The site on this target, the auto-transporter adhesin head GIN domain-containing protein from Siphonobacter, posed a problem of mixed chemistry. Across a surface made mostly of strands, nonpolar side chains and glycines lay beside acidic and basic residues, so a binder had to cover the greasy parts without stranding a charge. The structures and binding effects described here were all inferred by computation, not observed.

The target sequence was: MLLGYLLVLTMMACQPTLPTRVLEGTFVGPGSVQASQGGLTSYAEIEITLKPLTATTVEVSSPEFKSFIIQRLAHSGTTIFLSDNEQNLFHFSGEPSTRSLLVDWTTEIAGQRQTIRFGGRKKSLVFII

The starting binder, an 87-residue minibinder, was: DDDDDKVNLLLFARIPHKGKTIRVFAVQMDGKVDLTPDGGGKEIARVIIDKLTKVADNTYSIDETVTLNDGDKLPVNITQEVKKAAQ

Co-folded model of the target and the binder:
């Protein structure tokens, strides 16, 4: 009895909701990938998947580029954003009708630079019964 | 060319203007310029596509007018080869 009570209390205390959870999902829109040696590739449609890791951190992934992490995201109303030196931009608008993402981000992974540019909307869920 | 008018395009350029570089960053979706960052409100008021020309199977020439918050209007041409992404 006492052990079961402690187990239930522990499980209840271990489930925080991340304020970045609204980012989670897949966004669809045009984008481009600039590799340090490979030039610019532009796409009429690319998918970007966001995975929140902490309250201020998100992983950005797509088949078209190497995944990277954005830290120190700011929150303002339904907007989640970072604009760094006017060079890097992450801007999520959480308004229900628009749920949109803009990305202009240069990252370096294992000595390889890539610049990702993207604008799109969150993919809608369709329930078919 | 209705299908060409509806192609999704990333409208990106860095433009020298009055001694500094302005980032133009907008998106055309569903035949209209739809997405601009709120943070661009200091420099960019509006982006309009004046002419969209398909110059090859996957390549577009985009003539656009960028209106700045100071009232200046900048003509911009972008040429973009567009590819289909993997799923």
């Amino acid at each position: 009895m006492l052990l079961g009570y402690l187990l239930v209390l522990t499980m209840m205390a271990c489930q925080p909701t991340l304020p970045t959870r609204v980012l989670e999902g897949t966004f669809v829109g045009p984008g481009s990938v600039q590799a340090s040696q490979g030039g610019l590739t532009s796409y009429a449609e690319i998918e970007i998947t966001l995975k929140p890791l902490t309250a201020t951190t998100v992983e950005v992934s797509s088949p078209e580029f190497k995944s990277f992490i954005i830290q120190r995201l700011a929150h303002s109303g339904t907007t989640i954003f970072l604009s760094d030196n006017e060079q890097n931009l992450f801007h999520f608008s959480g308004e229900p009708s628009t749920r949109s993402l803009l990305v202009d981000w240069t990252t370096e992974i294992a000595g390889q630079r890539q610049t990702i540019r993207f604008g799109g909307r969150k993919k809608s869920l369709v329930f078919i019964i | 060319d209705d299908d060409d008018d509806k192609v999704n395009l990333l409208l990106f350029a860095r433009i020298p203007h009055k001694g500094k570089t302005i980032r133009v960053f907008a998106v055309q979706m569903d035949g209209k310029v739809d997405l601009t960052p709120d943070g661009g409100g200091k420099e960019i008021a509006r982006v309009i596509i004046d002419k969209l020309t398909k110059v090859a199977d996957n390549t577009y020439s985009i003539d656009e007018t960028v209106t700045l918050n100071d009232g200046d209007k900048l003509p911009v041409n972008i040429t973009q080869e567009v590819k289909k992404a993997a799923q």

At the start, binder L10, F12 and V27 lay over a patch formed by target P30, G31 and R117 to G119. Binder F25 covered target L89 and L102 to D104, binder R14 and R23 formed salt bridges with D104, and the binder's tail ran along target T41 to A44. Every substitution was made in the binder, and each design was compared with the parent, the best design up to that point.

## Design 1

F25A/V82P came out behind in the prediction. The ring of F25 had spanned target L89, L102, V103 and D104, whereas alanine reached only L102. In the tail, proline lost the contacts of V82 with target Y43 and A44, and the pose shifted. Either loss of nonpolar packing could have been responsible.

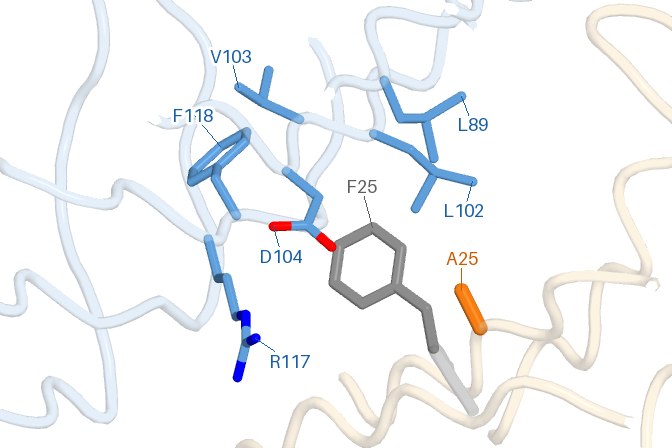
F25A beside target L89, L102, V103 and D104, with the old side chain gray, the new one orange and target residues blue. Dashes in these pictures mark polar contacts in a single prediction; the text counts only contacts that most of the models share.

## Design 2

F12N/V82F was predicted to bind worse. Asparagine still touched target R117, though it offered less flat surface than phenylalanine. F82 added target S42 to its neighbours Y43 and A44, but binder K83 lost its backbone hydrogen bond with A44. The two substitutions could not be judged separately.

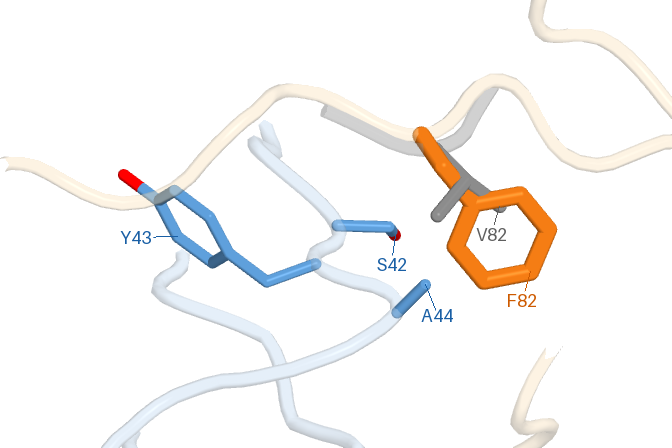
V82F with target S42, Y43 and A44.

## Design 3

With E43L/V47E, the prediction came out ahead. Binder E43 had made no lasting contact, whereas leucine settled against target H91, plausibly because a nonpolar side chain can cover a ring without the cost of desolvating a carboxylate. Position 47 stayed clear of the target before and after. Elsewhere, binder L10 gained target P30 and F12 gained D104, while binder L35 lost its hold around L102. Both substitutions passed into the new parent.

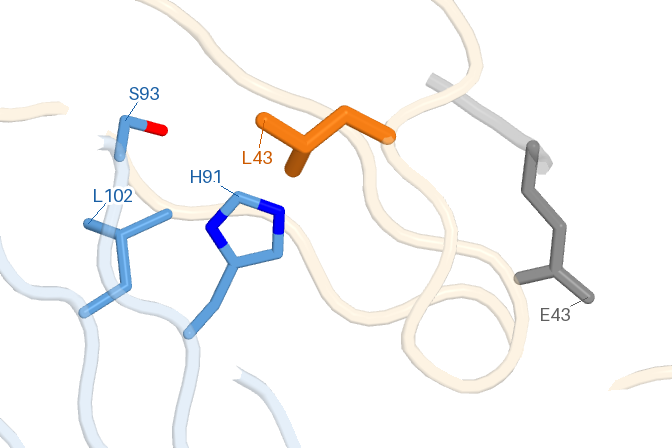
E43L near target H91, S93 and L102, with the old binder laid onto the new pose.

## Design 4

Q80R/K83I fell far behind the parent in the prediction. Binder Q80 had only grazed target L40, and binder K83 target S42 and Y43. The variant could not be placed reliably on the target, and such light contacts did not explain so large an effect.

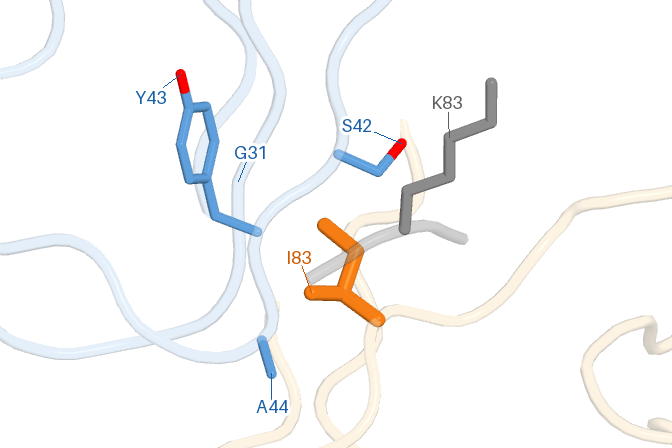
K83I near target S42, Y43 and A44, with the variant laid onto the parent's pose.

## Design 5

G40L/L43E was predicted to bind much worse. Binder G40 had made a backbone hydrogen bond to target S83, which leucine did not keep, and restoring glutamate at 43 removed the packing on target H91. Binder T36 and D38 also came away from target L102 and L89, suggesting that this whole edge had loosened.

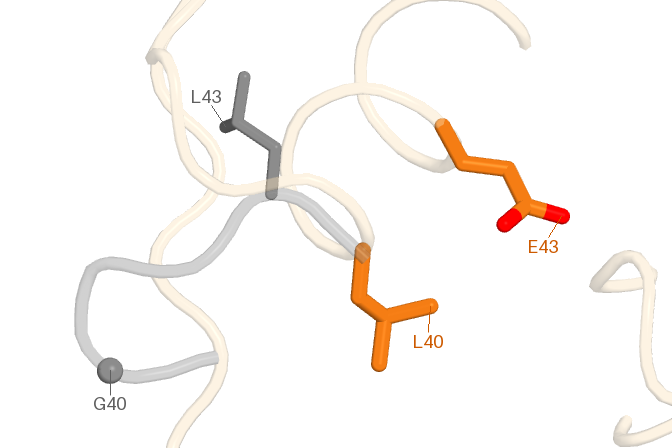
L43E and G40L, with the old binder laid onto the new pose and no target residue close enough to be drawn.

## Design 6

For F25L/L43Q, too, the predicted binding was far worse. Leucine at 25 only brushed target L89 and L102 to D104, where phenylalanine had packed, and glutamine at 43 lost target H91. Together with the alanine variant, this suggested that position 25 needed the breadth of a ring. At 43, neither polar side chain had held the histidine.

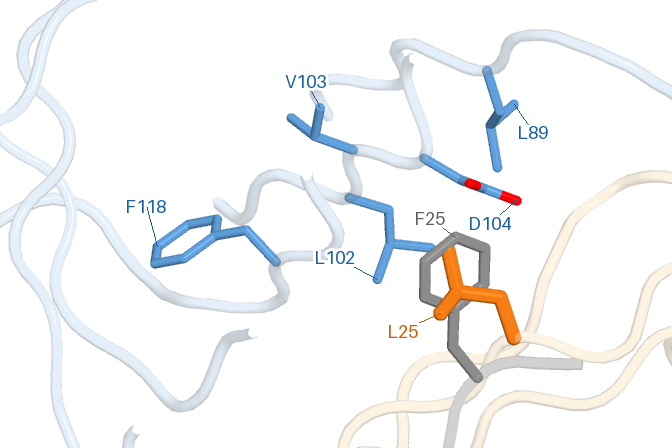
F25L with target L89, L102, V103, D104 and F118.

## Design 7

R14Y/L35I came out ahead in the prediction. Binder R14 had formed a salt bridge with target D104 and a hydrogen bond to the backbone of Q87, but it also sat near the like charge of target R117. Tyrosine kept a hydrogen bond to D104 without carrying a charge, so relief of repulsion was a reasonable inference. Neither leucine nor isoleucine at 35 held a contact, though an indirect effect remained possible. The pair was carried forward.

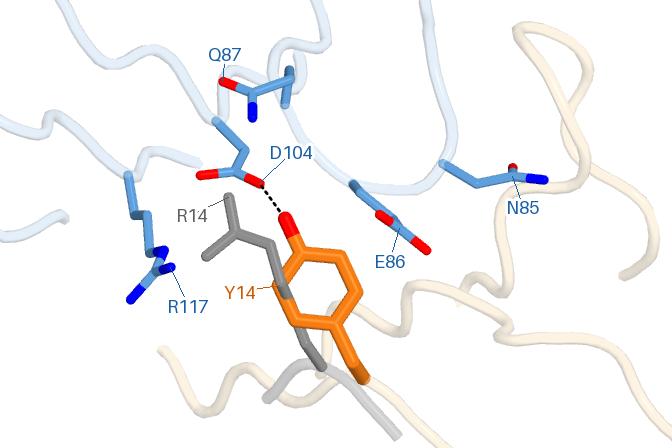
R14Y with target Q87, D104 and R117.

## Design 8

L10W/A85L was predicted to bind far worse than this new parent. Binder L10 had packed against target P30, R117 and F118; tryptophan picked up G31 but lost F118, perhaps being too bulky to sit as closely. In the tail, L85 gave up the backbone hydrogen bond to target S42 and the packing on Y43. The hydrogen bonds from binder K83 to S42 and from Y14 to D104 also disappeared.

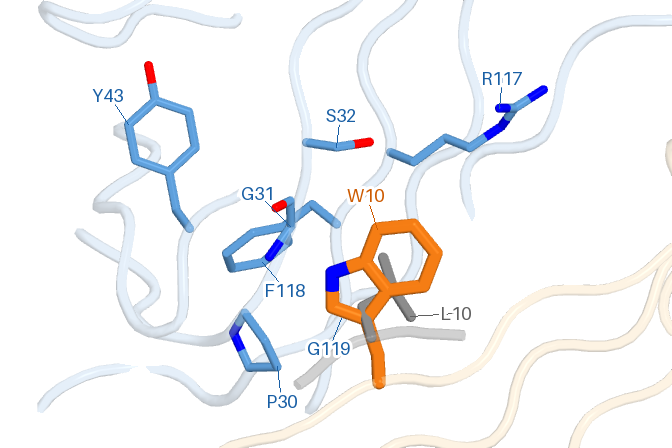
L10W with target P30, G31, R117 and F118.

## Design 9

G40R alone put the design far behind in the prediction. The binder's loop glycine had lain just within reach of target S83 and N85, and with arginine no dependable binding arrangement emerged. As with leucine earlier, there may have been no room for a side chain, or the loop may have needed backbone angles that favor glycine.

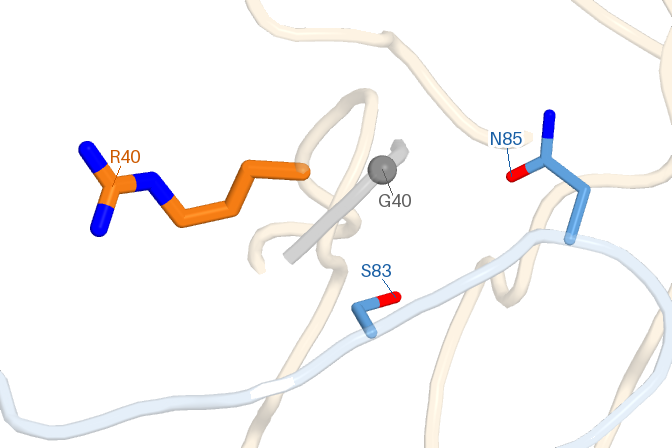
G40R near target S83 and N85, with the variant laid onto the parent's pose.

## Design 10

D38L was predicted to bind better, and here the gain belonged to a single substitution. Aspartate had rested against target L89, a poor partner for a charge. Leucine kept that contact and extended to target H91 and L102, probably completing a nonpolar cluster. Binder K42 gained packing on target F81, while binder G41 lost a backbone hydrogen bond to S83 and L43 lost contact with L102. This design became the parent.

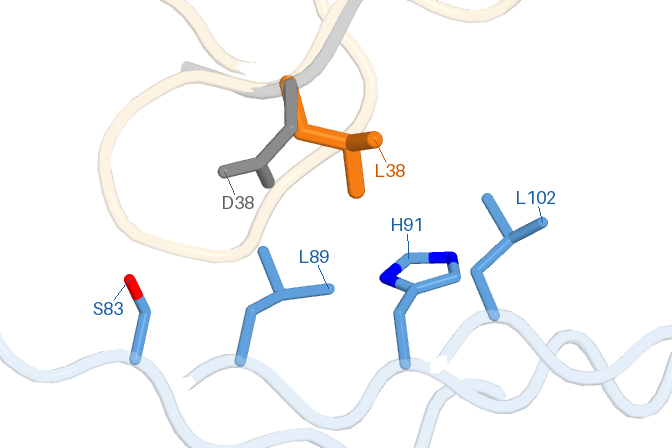
D38L with target S83, L89, H91 and L102.

## Design 11

K84E/A85I left the predicted binding about the same. Binder position 84 only skimmed target S42 with either charge. Isoleucine at 85 retained the packing on target Y43 but not the backbone hydrogen bond to S42, so that bond appeared dispensable here. The parent was kept.

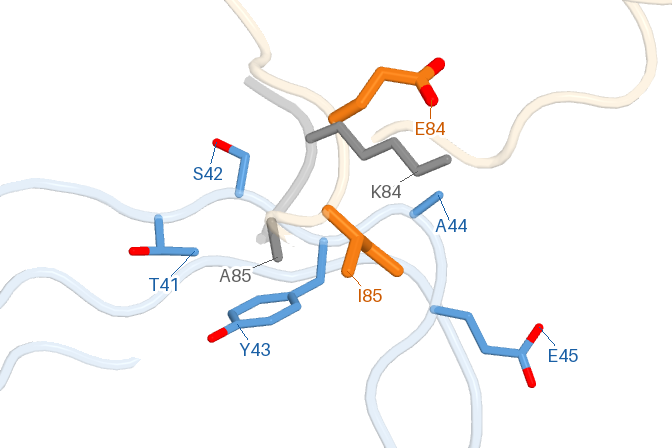
A85I and K84E beside target T41 to E45.

## Design 12

The prediction placed N8I/D30H behind the parent. Isoleucine still packed on target P30 and A44, but lacked the amide of N8 and lost its hydrogen bond to the A44 backbone. Histidine gave up the salt bridge between binder D30 and target R121. Each substitution thus removed a polar pairing, and either might have accounted for the decline.

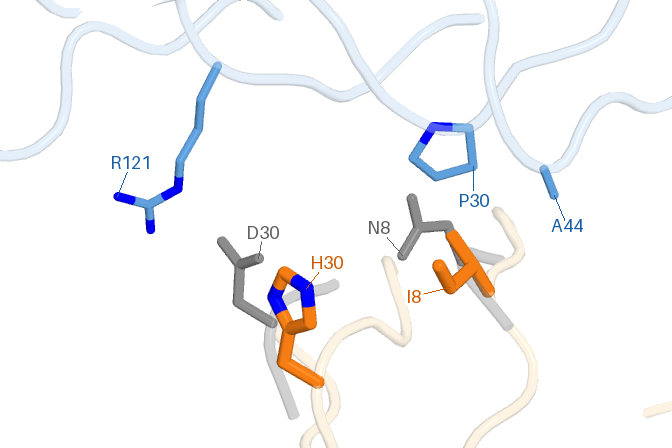
N8I and D30H with target P30, A44 and R121.

## Design 13

K83R made little difference to the prediction and was not retained. Lysine had formed a backbone hydrogen bond with target S42, while arginine lay only loosely beside target L40, S42 and Y43. The positive charge was preserved, and again a tail hydrogen bond went at no evident cost.

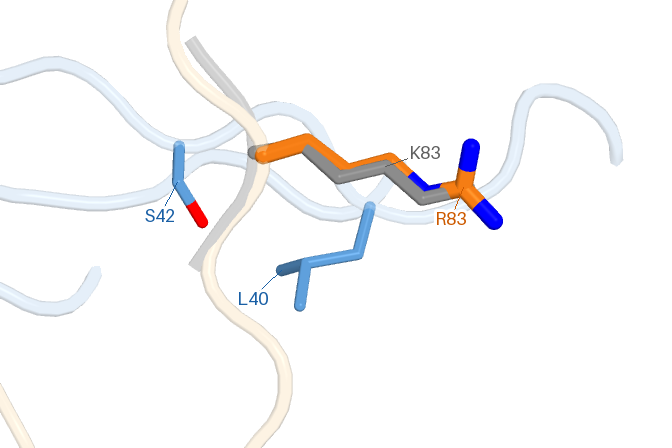
K83R with target L40 and S42.

## Design 14

Q28M was predicted to bind much worse. Binder Q28 had scarcely met target P30, yet the methionine variant had no trustworthy placement on the target. The contacts offered no explanation.

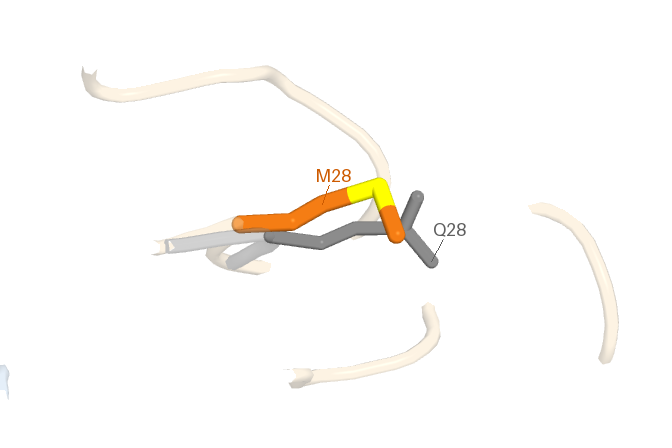
Q28M, with no target residue close enough to be drawn.

## Design 15

L10D/G40H came out far behind in the prediction. Aspartate lost the packing that L10 had made on target P30, G31, R117 and F118, and formed no salt bridge with the arginine. Histidine at 40 only grazed target F81 and E86. Since G40R had been damaging on its own, the decline could not be assigned to position 10 alone.

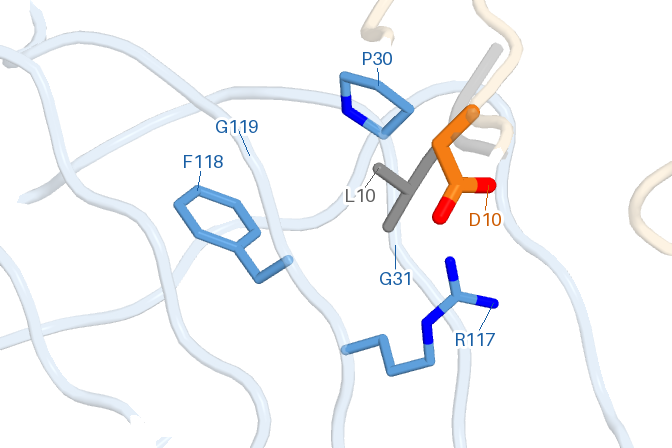
L10D with target P30, G31, R117, F118 and G119.

## Design 16

T36I came out level with the parent in the prediction. Both β-branched side chains packed on target L102, and the extra nonpolar surface found no new partner. Threonine stayed.

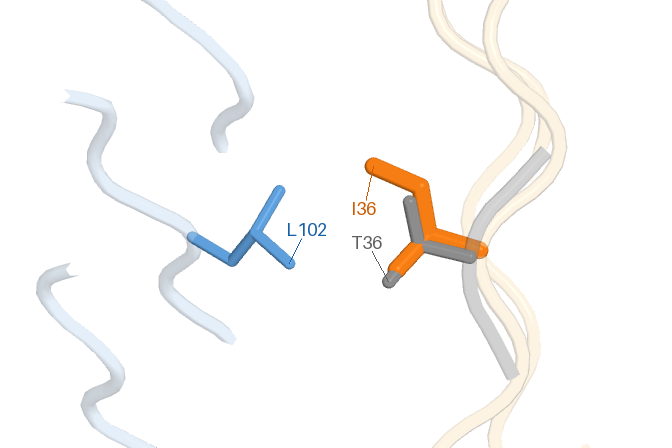
T36I with target L102.

## What the target favored

The best design overall was design 10, which carried R14Y/L35I/D38L/E43L/V47E and was predicted to bind far better than the starting binder.

Its sequence was: DDDDDKVNLLLFAYIPHKGKTIRVFAVQMDGKVDITPLGGGKLIAREIIDKLTKVADNTYSIDETVTLNDGDKLPVNITQEVKKAAQ

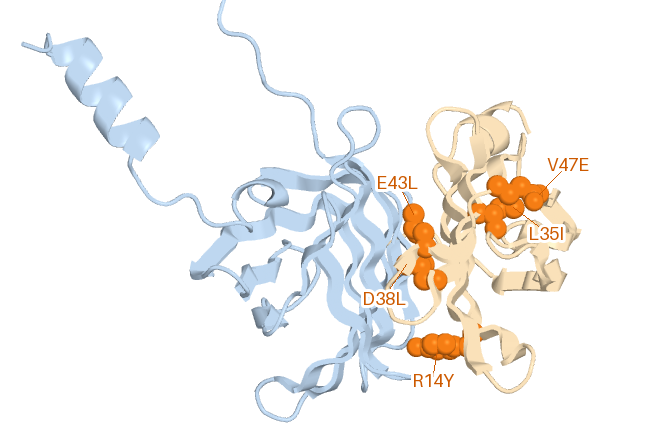
The whole final complex, with the target pale blue, the binder pale orange and the side chains that differ from the start as orange spheres.

The predictions favored nonpolar cover over target L89, H91 and L102, supplied by an aromatic ring at binder 25 and leucines at 38 and 43. On the patch around target P30 and F118, they favored a medium-sized aliphatic residue at binder 10, flanked by F12 and V27. Of the gains, only that from L38 was isolated.

Among the polar contacts, the favored arrangement at target D104 was a salt bridge from binder R23 and a neutral hydrogen bond from Y14, which kept an extra positive charge away from target R117. Binder N8 against the target A44 backbone and binder D30 opposite target R121 were better kept, at least as a pair. Conservative substitutions at binder 36 and 83 were tolerated, as was K84E/A85I.

The predictions argued against a smaller side chain at binder 25, polar residues at 38 or 43, and tryptophan or aspartate at 10. They also disfavored every replacement tried for binder G40, as well as Q28M and Q80R/K83I, even though those positions made little contact with the target.